User: The target is a bacterial transcriptional regulator of the HxlR family.

Target sequence: MKINRSNCPLASALDIVGDKWSLLVIRDLFLGKKTFTEFLKSPEKIATNILANRLETLSKKGLLKYTKLPNDQKTKIYYLTDKGIDMYPIIYEMINWSSRNINMEFGHTGKVLINHFENTQQEIVIADAQSAYRSERLDILAHSS

Starting antibody Fv, numbered sequentially along each chain: VH: EVQLVESGGGLVQPGGSLRLSCAASGFTISKFFIHWVRQAPGKGLEWVGWIYPKDNDTDYADSVKGRFTISADTSKNTAYLQMNSLRAEDTAVYYCARLQMPEDYWGQGTLVTVSS VL: DIQMTQSPSSLSASVGDRVTITCRASQDSGFFLAWYQQKPGKAPKLLIYSAYLLASGVPSRFSGSGSGTDFTLTISSLQPEDFATYYCQQSFTTPYTFGQGTKVEIK

Modelled complex:
Amino acid sequence: MKINRSNCPLASALDIVGDKWSLLVIRDLFLGKKTFTEFLKSPEKIATNILANRLETLSKKGLLKYTKLPNDQKTKIYYLTDKGIDMYPIIYEMINWSSRNINMEFGHTGKVLINHFENTQQEIVIADAQSAYRSERLDILAHSS
Amino acid sequence: EVQLVESGGGLVQPGGSLRLSCAASGFTISKFFIHWVRQAPGKGLEWVGWIYPKDNDTDYADSVKGRFTISADTSKNTAYLQMNSLRAEDTAVYYCARLQMPEDYWGQGTLVTVSS
Amino acid sequence: DIQMTQSPSSLSASVGDRVTITCRASQDSGFFLAWYQQKPGKAPKLLIYSAYLLASGVPSRFSGSGSGTDFTLTISSLQPEDFATYYCQQSFTTPYTFGQGTKVEIK
């Protein structure tokens, strides 16, 4: 666990999600991934030990939790807390910043997402992503033990 | 008001070619992905491909790759589907669409019949 | 490519019935799942996007759920105008494949 470097709000946020992987795990939860095995399949190819550490840290910081299905007590089903869901606007702004400032050819999925952000009001994009996720979380919790 | 109108469908022999047009009004096509979707008589929907005219980026279903080309003329606000080496299984109603959620806009479709 | 398999291929139902249609993706499709309604001779119409969200003007009797590979469309109380063919479509990656369709017919 990191020791707080300062009382700066930005520094404090980075102490939680300032590594290369934590925001990608949160992104993957917003993409419907829920299990350790599913997170490992992300194109960025996170190592198993790093993923385990990030899931633990995000859980201890209150951004995610897990549950289990009644008929599968081996598999952890991860879900975002409201604190974790509140990270989506930050991911939204980072994607927009990358779109404007990084000169590269993004993949087709990235282009579709960037086009959606450009043609849709920010409030709607964020509300839709968070609402779809909250609906899935309700389904997860309704079916868990 | 957003509208899409397909044209250019008709009867064509196997091995032939045909170009479909998708004329857009009420929006600027350069800002949106324009999709082509087809439906064979009595069958389901099949995605054909798309164009993002801003970048001239295209992608295609495997069933049409190498035979079909999607293009756009932004000065005419029109997308095109060039169909070459046509086969009987390409017989379908062809739709163009703007599928930018939460809204969808479709043309009425144009029929292409590939028959001897 | 991600293949989408709908179940059932057709069903018969009465006005007022609860109808459930399922769609299975061959690969993880996240939330990138739409449901379309199509009536004979007409273009498709969007019902559900992002697996859960109602499109503009769609009645609240329609609902969607699921993520990843397993998705469901539910009509809570079937109305006469709901007799149509329903398609799921994934938009996670190209090609943006449709399911084969489910025809909902009057009993």

Reply: All structures here are modelled, so every effect on binding is a prediction rather than a measurement.

User: What does heavy-chain p.Phe33Leu + p.Asp57Ser do?

Reply: Computed binding goes down from the starting design. Phe33 rests against target Lys111, Val112 and Asn115, whereas leucine keeps only Val112. Serine gives up Asp57's salt bridge to Lys111. Either loss could matter, and this round cannot separate them.

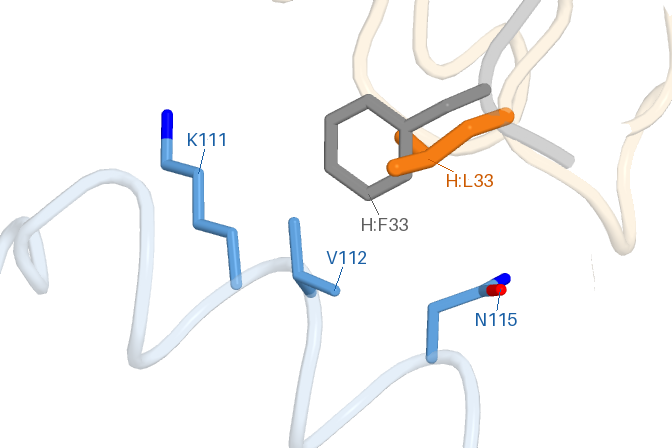
Heavy-chain p.Phe33Leu, with the old side chain gray, the new one orange, and target Lys111, Val112 and Asn115 blue. Throughout, dashed lines are the polar contacts of just the one model drawn; the description keeps to bonds found in a majority of the models.

User: What about heavy-chain p.Lys54Ala?

Reply: It comes out far behind in the prediction. Lys54, in CDR-H2, forms a salt bridge with target Glu118, which alanine cannot do. The variant has no reliable placement on the target, suggesting that this charge pair helps anchor the antibody.

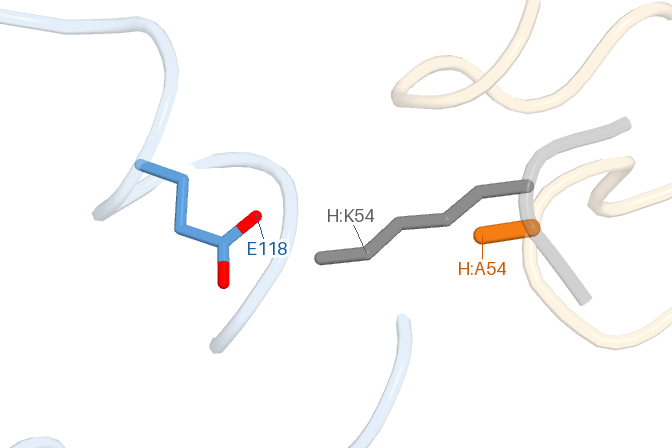
Heavy-chain p.Lys54Ala beside target Glu118.

User: And heavy-chain p.Trp50Thr?

Reply: Computed binding holds about level, so the starting design remains the incumbent. Trp50 lies against target His108 and Val112, while threonine makes no lasting contact. Heavy-chain Phe33 picks up His108, which may compensate.

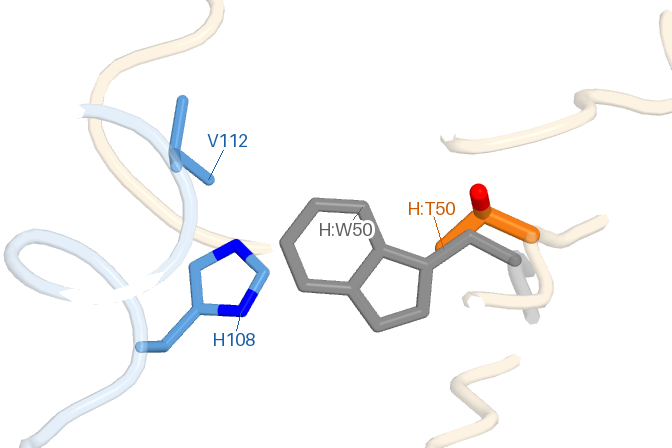
Heavy-chain p.Trp50Thr with target His108 and Val112.

User: How does light-chain p.Tyr52Asn fare?

Reply: The modelled interaction gets much weaker. This CDR-L2 tyrosine lies along target Ser135, Glu136 and Asp139, hydrogen-bonding to the last. With asparagine, the antibody's placement becomes uncertain, perhaps because a short amide cannot cover that stretch of helix.

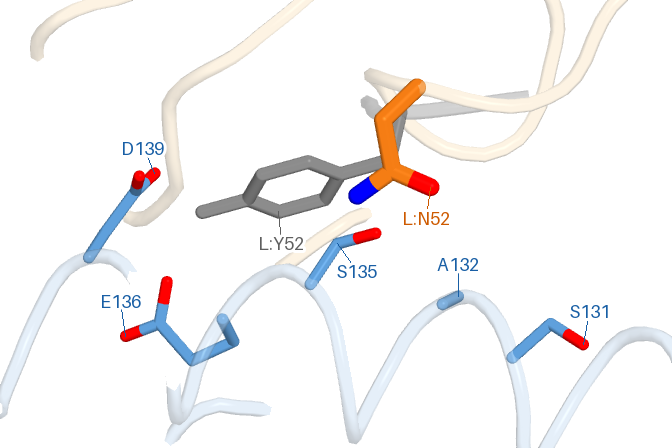
Light-chain p.Tyr52Asn near target Ser135, Glu136 and Asp139.

User: What happens with light-chain p.Leu53Lys?

Reply: Computed binding goes down sharply, and no dependable bound arrangement emerges. Leu53 fits against target Asp128, Ser131 and Ala132. Despite the nearby acid, this patch seems to prefer compact, nonpolar packing to a long, charged side chain.

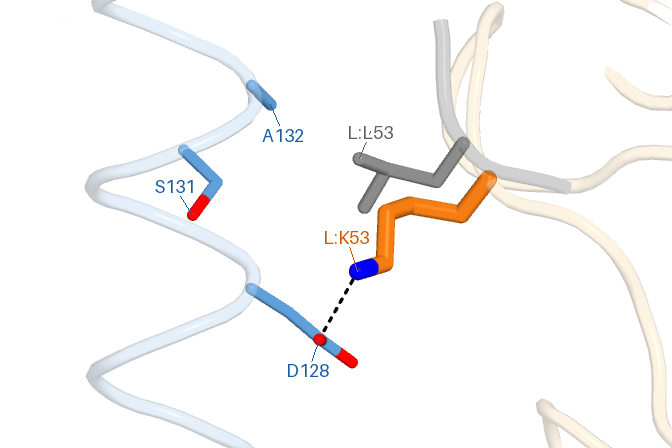
Light-chain p.Leu53Lys with target Asp128, Ser131 and Ala132.

User: And heavy-chain p.Met101Ile?

Reply: The modelled interaction gets stronger, making this the incumbent. In CDR-H3, methionine only grazes target His116 and Thr120. Isoleucine packs against His116 and hydrogen-bonds to it through its backbone, while heavy-chain Gln100 gains a hydrogen bond to Thr120. The branched side chain may steady the loop, outweighing a new approach between heavy-chain Asp55 and the like-charged target Glu105.

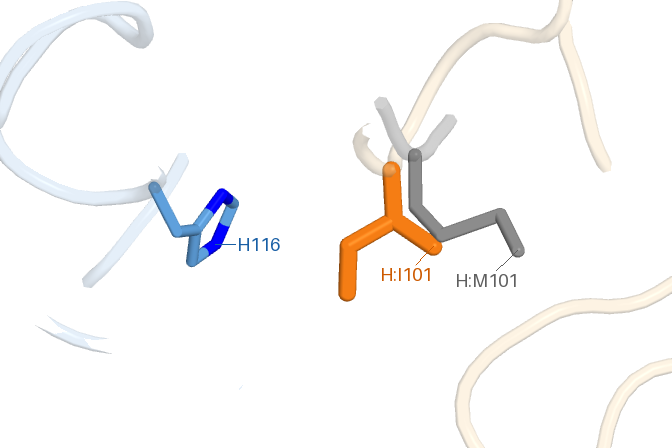
Heavy-chain p.Met101Ile beside target His116.

User: With Ile101 carried forward, what does light-chain p.Tyr49Asn do?

Reply: It comes out far behind the incumbent in the prediction. This framework tyrosine both touches and hydrogen-bonds to target Asp128, whereas asparagine holds no contact, probably for lack of reach. Both hydrogen bonds gained in the previous round also disappear.

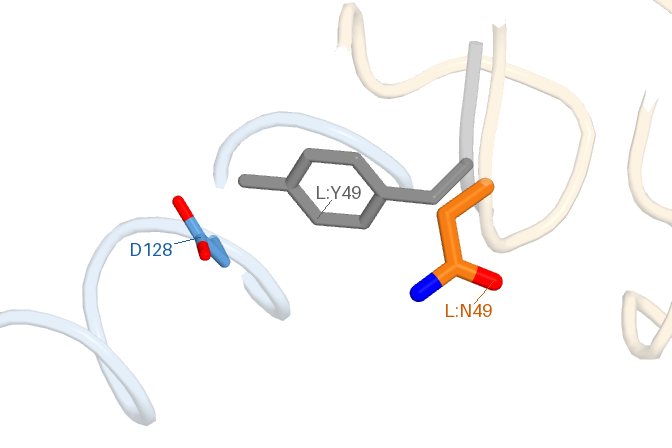
Light-chain p.Tyr49Asn beside target Asp128.

User: What about light-chain p.Phe32Val?

Reply: Computed binding goes down. The CDR-L1 phenylalanine meets target Leu31, but valine has no stable partner, and neighbouring light-chain Phe31 loses target Tyr133. Being hydrophobic is apparently not enough here without the ring's size.

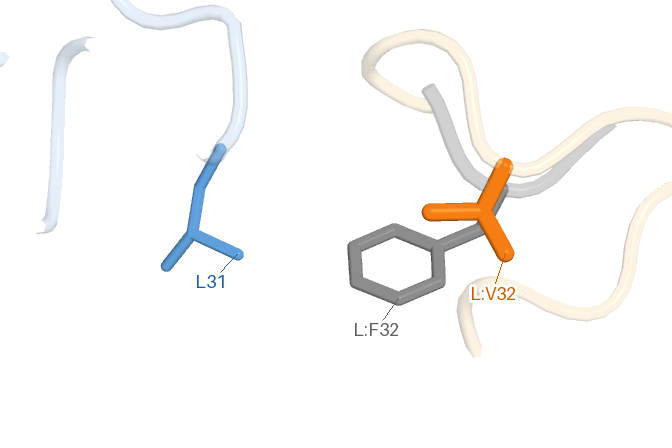
Light-chain p.Phe32Val beside target Leu31.

User: And heavy-chain p.Phe32Ile?

Reply: The modelled interaction gets much weaker. Both side chains pack against target Asn119, so the direct contact does not explain it. Heavy-chain Trp50 loses target Val112, and heavy-chain Gln100 loses its bond to target Thr120. The ring may help position the surrounding loops, though that is uncertain.

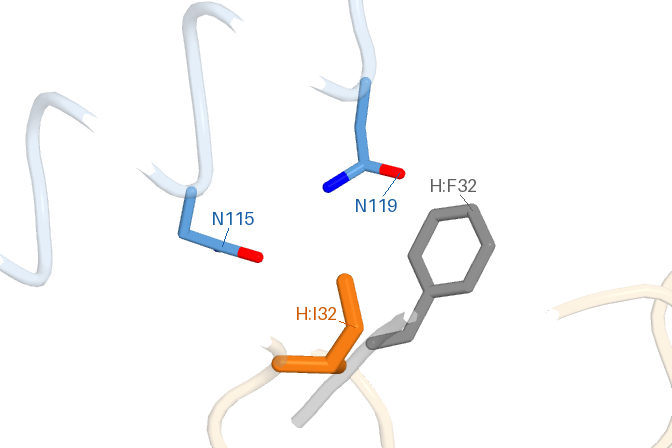
Heavy-chain p.Phe32Ile with target Asn115 and Asn119.

User: How does heavy-chain p.Gln100Tyr do?

Reply: The prediction puts it far behind. Glutamine hydrogen-bonds to target His116 and Thr120, while tyrosine finds no consistent contact. Heavy-chain Ile101 also loses its backbone bond to His116. A bulky ring probably fits poorly where a flexible amide sits.

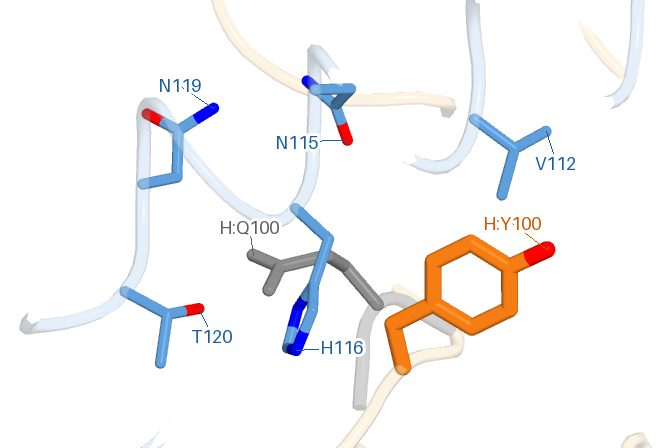
Heavy-chain p.Gln100Tyr among target Val112, Asn115, His116, Asn119 and Thr120.

User: What comes of heavy-chain p.Asp57Gly + light-chain p.Tyr52Arg?

Reply: Computed binding goes down. Arginine forms salt bridges with target Glu136 and Asp139 and hydrogen-bonds to Ser135, chemistry that suits this acidic helix. Glycine, however, forfeits Asp57's salt bridge to target Lys111 and its hydrogen bond and packing with His108. That loss may outweigh the gains, but neither mutation is tested alone.

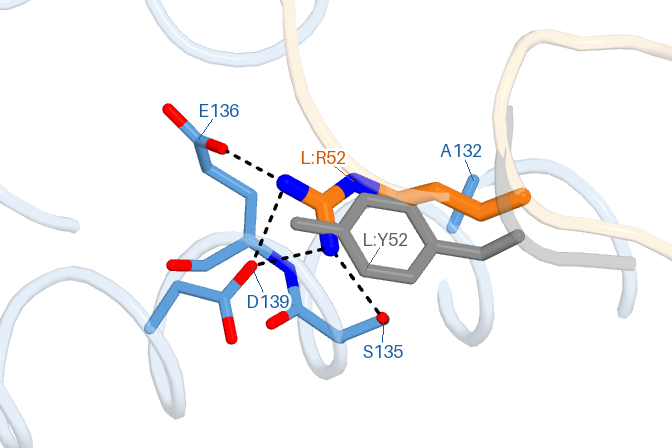
Light-chain p.Tyr52Arg with target Ala132, Ser135, Glu136 and Asp139.

User: And heavy-chain p.Asp57Arg?

Reply: The modelled interaction gets far weaker, and the variant cannot be placed with confidence. The acid that pairs with target Lys111 becomes a larger, positive residue, so repulsion and crowding are both plausible.

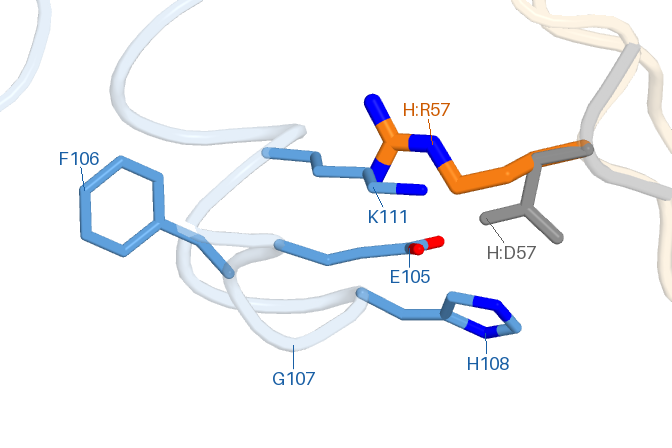
Heavy-chain p.Asp57Arg laid onto the earlier design's pose, near target Glu105, His108 and Lys111.

User: What does heavy-chain p.Pro102Asn do?

Reply: Computed binding goes up, and Asn102 joins Ile101 in the incumbent. Proline merely brushes target His116, Thr120 and Asp128, whereas asparagine settles against His116. Heavy-chain Ile101 now reaches target Val112, light-chain Phe32 reaches target Thr109, and light-chain Tyr96 hydrogen-bonds to target His108. Removing proline may let the interface resettle, although the hydrogen bonds gained with Ile101 and heavy-chain Trp50's contact with Val112 are lost.

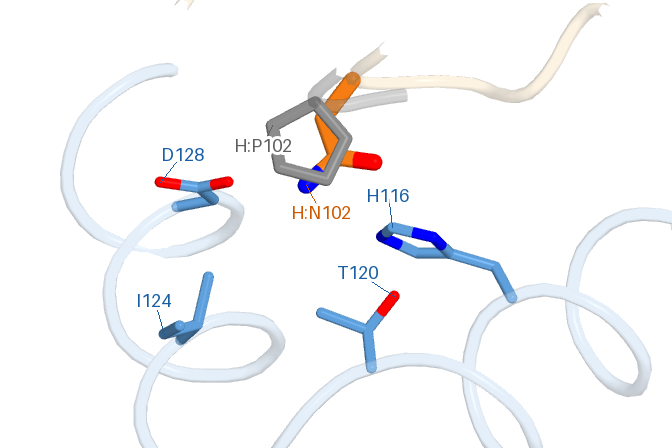
Heavy-chain p.Pro102Asn with target His116, Thr120, Ile124 and Asp128.

User: How about light-chain p.Thr93Ser + p.Tyr96Glu?

Reply: The pair comes out ahead in the prediction and is carried forward. The direct CDR-L3 contacts do not show why: position 93 still skims target His108, and Glu96 packs and hydrogen-bonds there as tyrosine does. Light-chain Phe32 trades target Leu31 for Val112 and Leu113, and light-chain Phe92 gains target Thr109, while heavy-chain Asp55 loses a salt bridge to target Lys111. The repacking may help, but neither mutation can be credited alone.

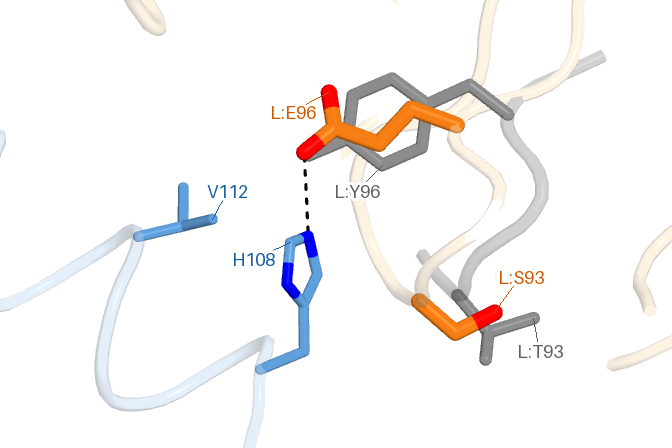
Light-chain p.Thr93Ser + p.Tyr96Glu with target His108 and Val112.

User: And light-chain p.Thr94Ser?

Reply: Computed binding is essentially unchanged, and the incumbent keeps Thr94. Both residues sit against target His108, so threonine's extra methyl group appears to add little.

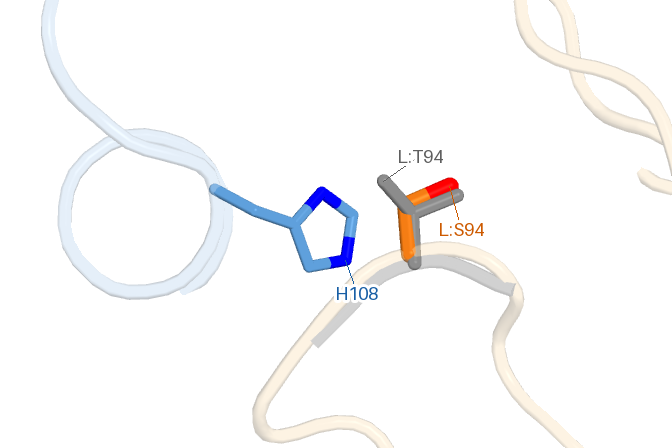
Light-chain p.Thr94Ser beside target His108.

User: Which design is best overall?

Reply: The one with heavy-chain p.Met101Ile + p.Pro102Asn and light-chain p.Thr93Ser + p.Tyr96Glu. It comes out far ahead of the start in the prediction, with a confidently modelled interface.

Its sequence: VH: EVQLVESGGGLVQPGGSLRLSCAASGFTISKFFIHWVRQAPGKGLEWVGWIYPKDNDTDYADSVKGRFTISADTSKNTAYLQMNSLRAEDTAVYYCARLQINEDYWGQGTLVTVSS VL: DIQMTQSPSSLSASVGDRVTITCRASQDSGFFLAWYQQKPGKAPKLLIYSAYLLASGVPSRFSGSGSGTDFTLTISSLQPEDFATYYCQQSFSTPETFGQGTKVEIK

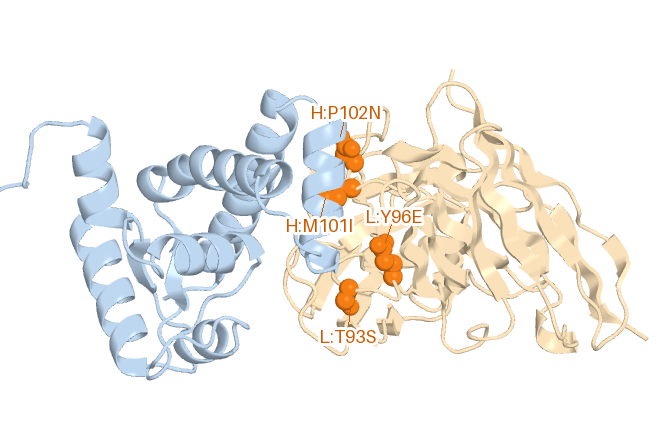
The final complex, with the target pale blue, the antibody pale orange, and side chains that differ from the start as orange spheres.

User: What does this target want from a binder?

Reply: On the heavy chain, the predictions favor complementary charges, with Lys54 facing target Glu118 and Asp57 facing target Lys111. They also favor aromatic Phe32 beside target Asn119, and branched Ile101 and small, polar Asn102 against target His116. Heavy-chain Gln100 is preferred to tyrosine, although it has no steady contact in the final complex.

On the light chain, they favor tyrosines at 49 and 52 reaching target Asp128 and Asp139, nonpolar Leu53 along the same helix, and a large ring at 32, which ends up against target Thr109, Val112 and Leu113. Light-chain Ser93 and Glu96 are supported as a pair near target His108.

Heavy-chain position 50 and light-chain position 94 tolerate the smaller residues tried. The predictions argue against removing or reversing the charges at heavy-chain 54 and 57, putting lysine at light-chain 53, shortening those light-chain tyrosines to asparagine, or replacing either chain's Phe32 with a smaller aliphatic side chain.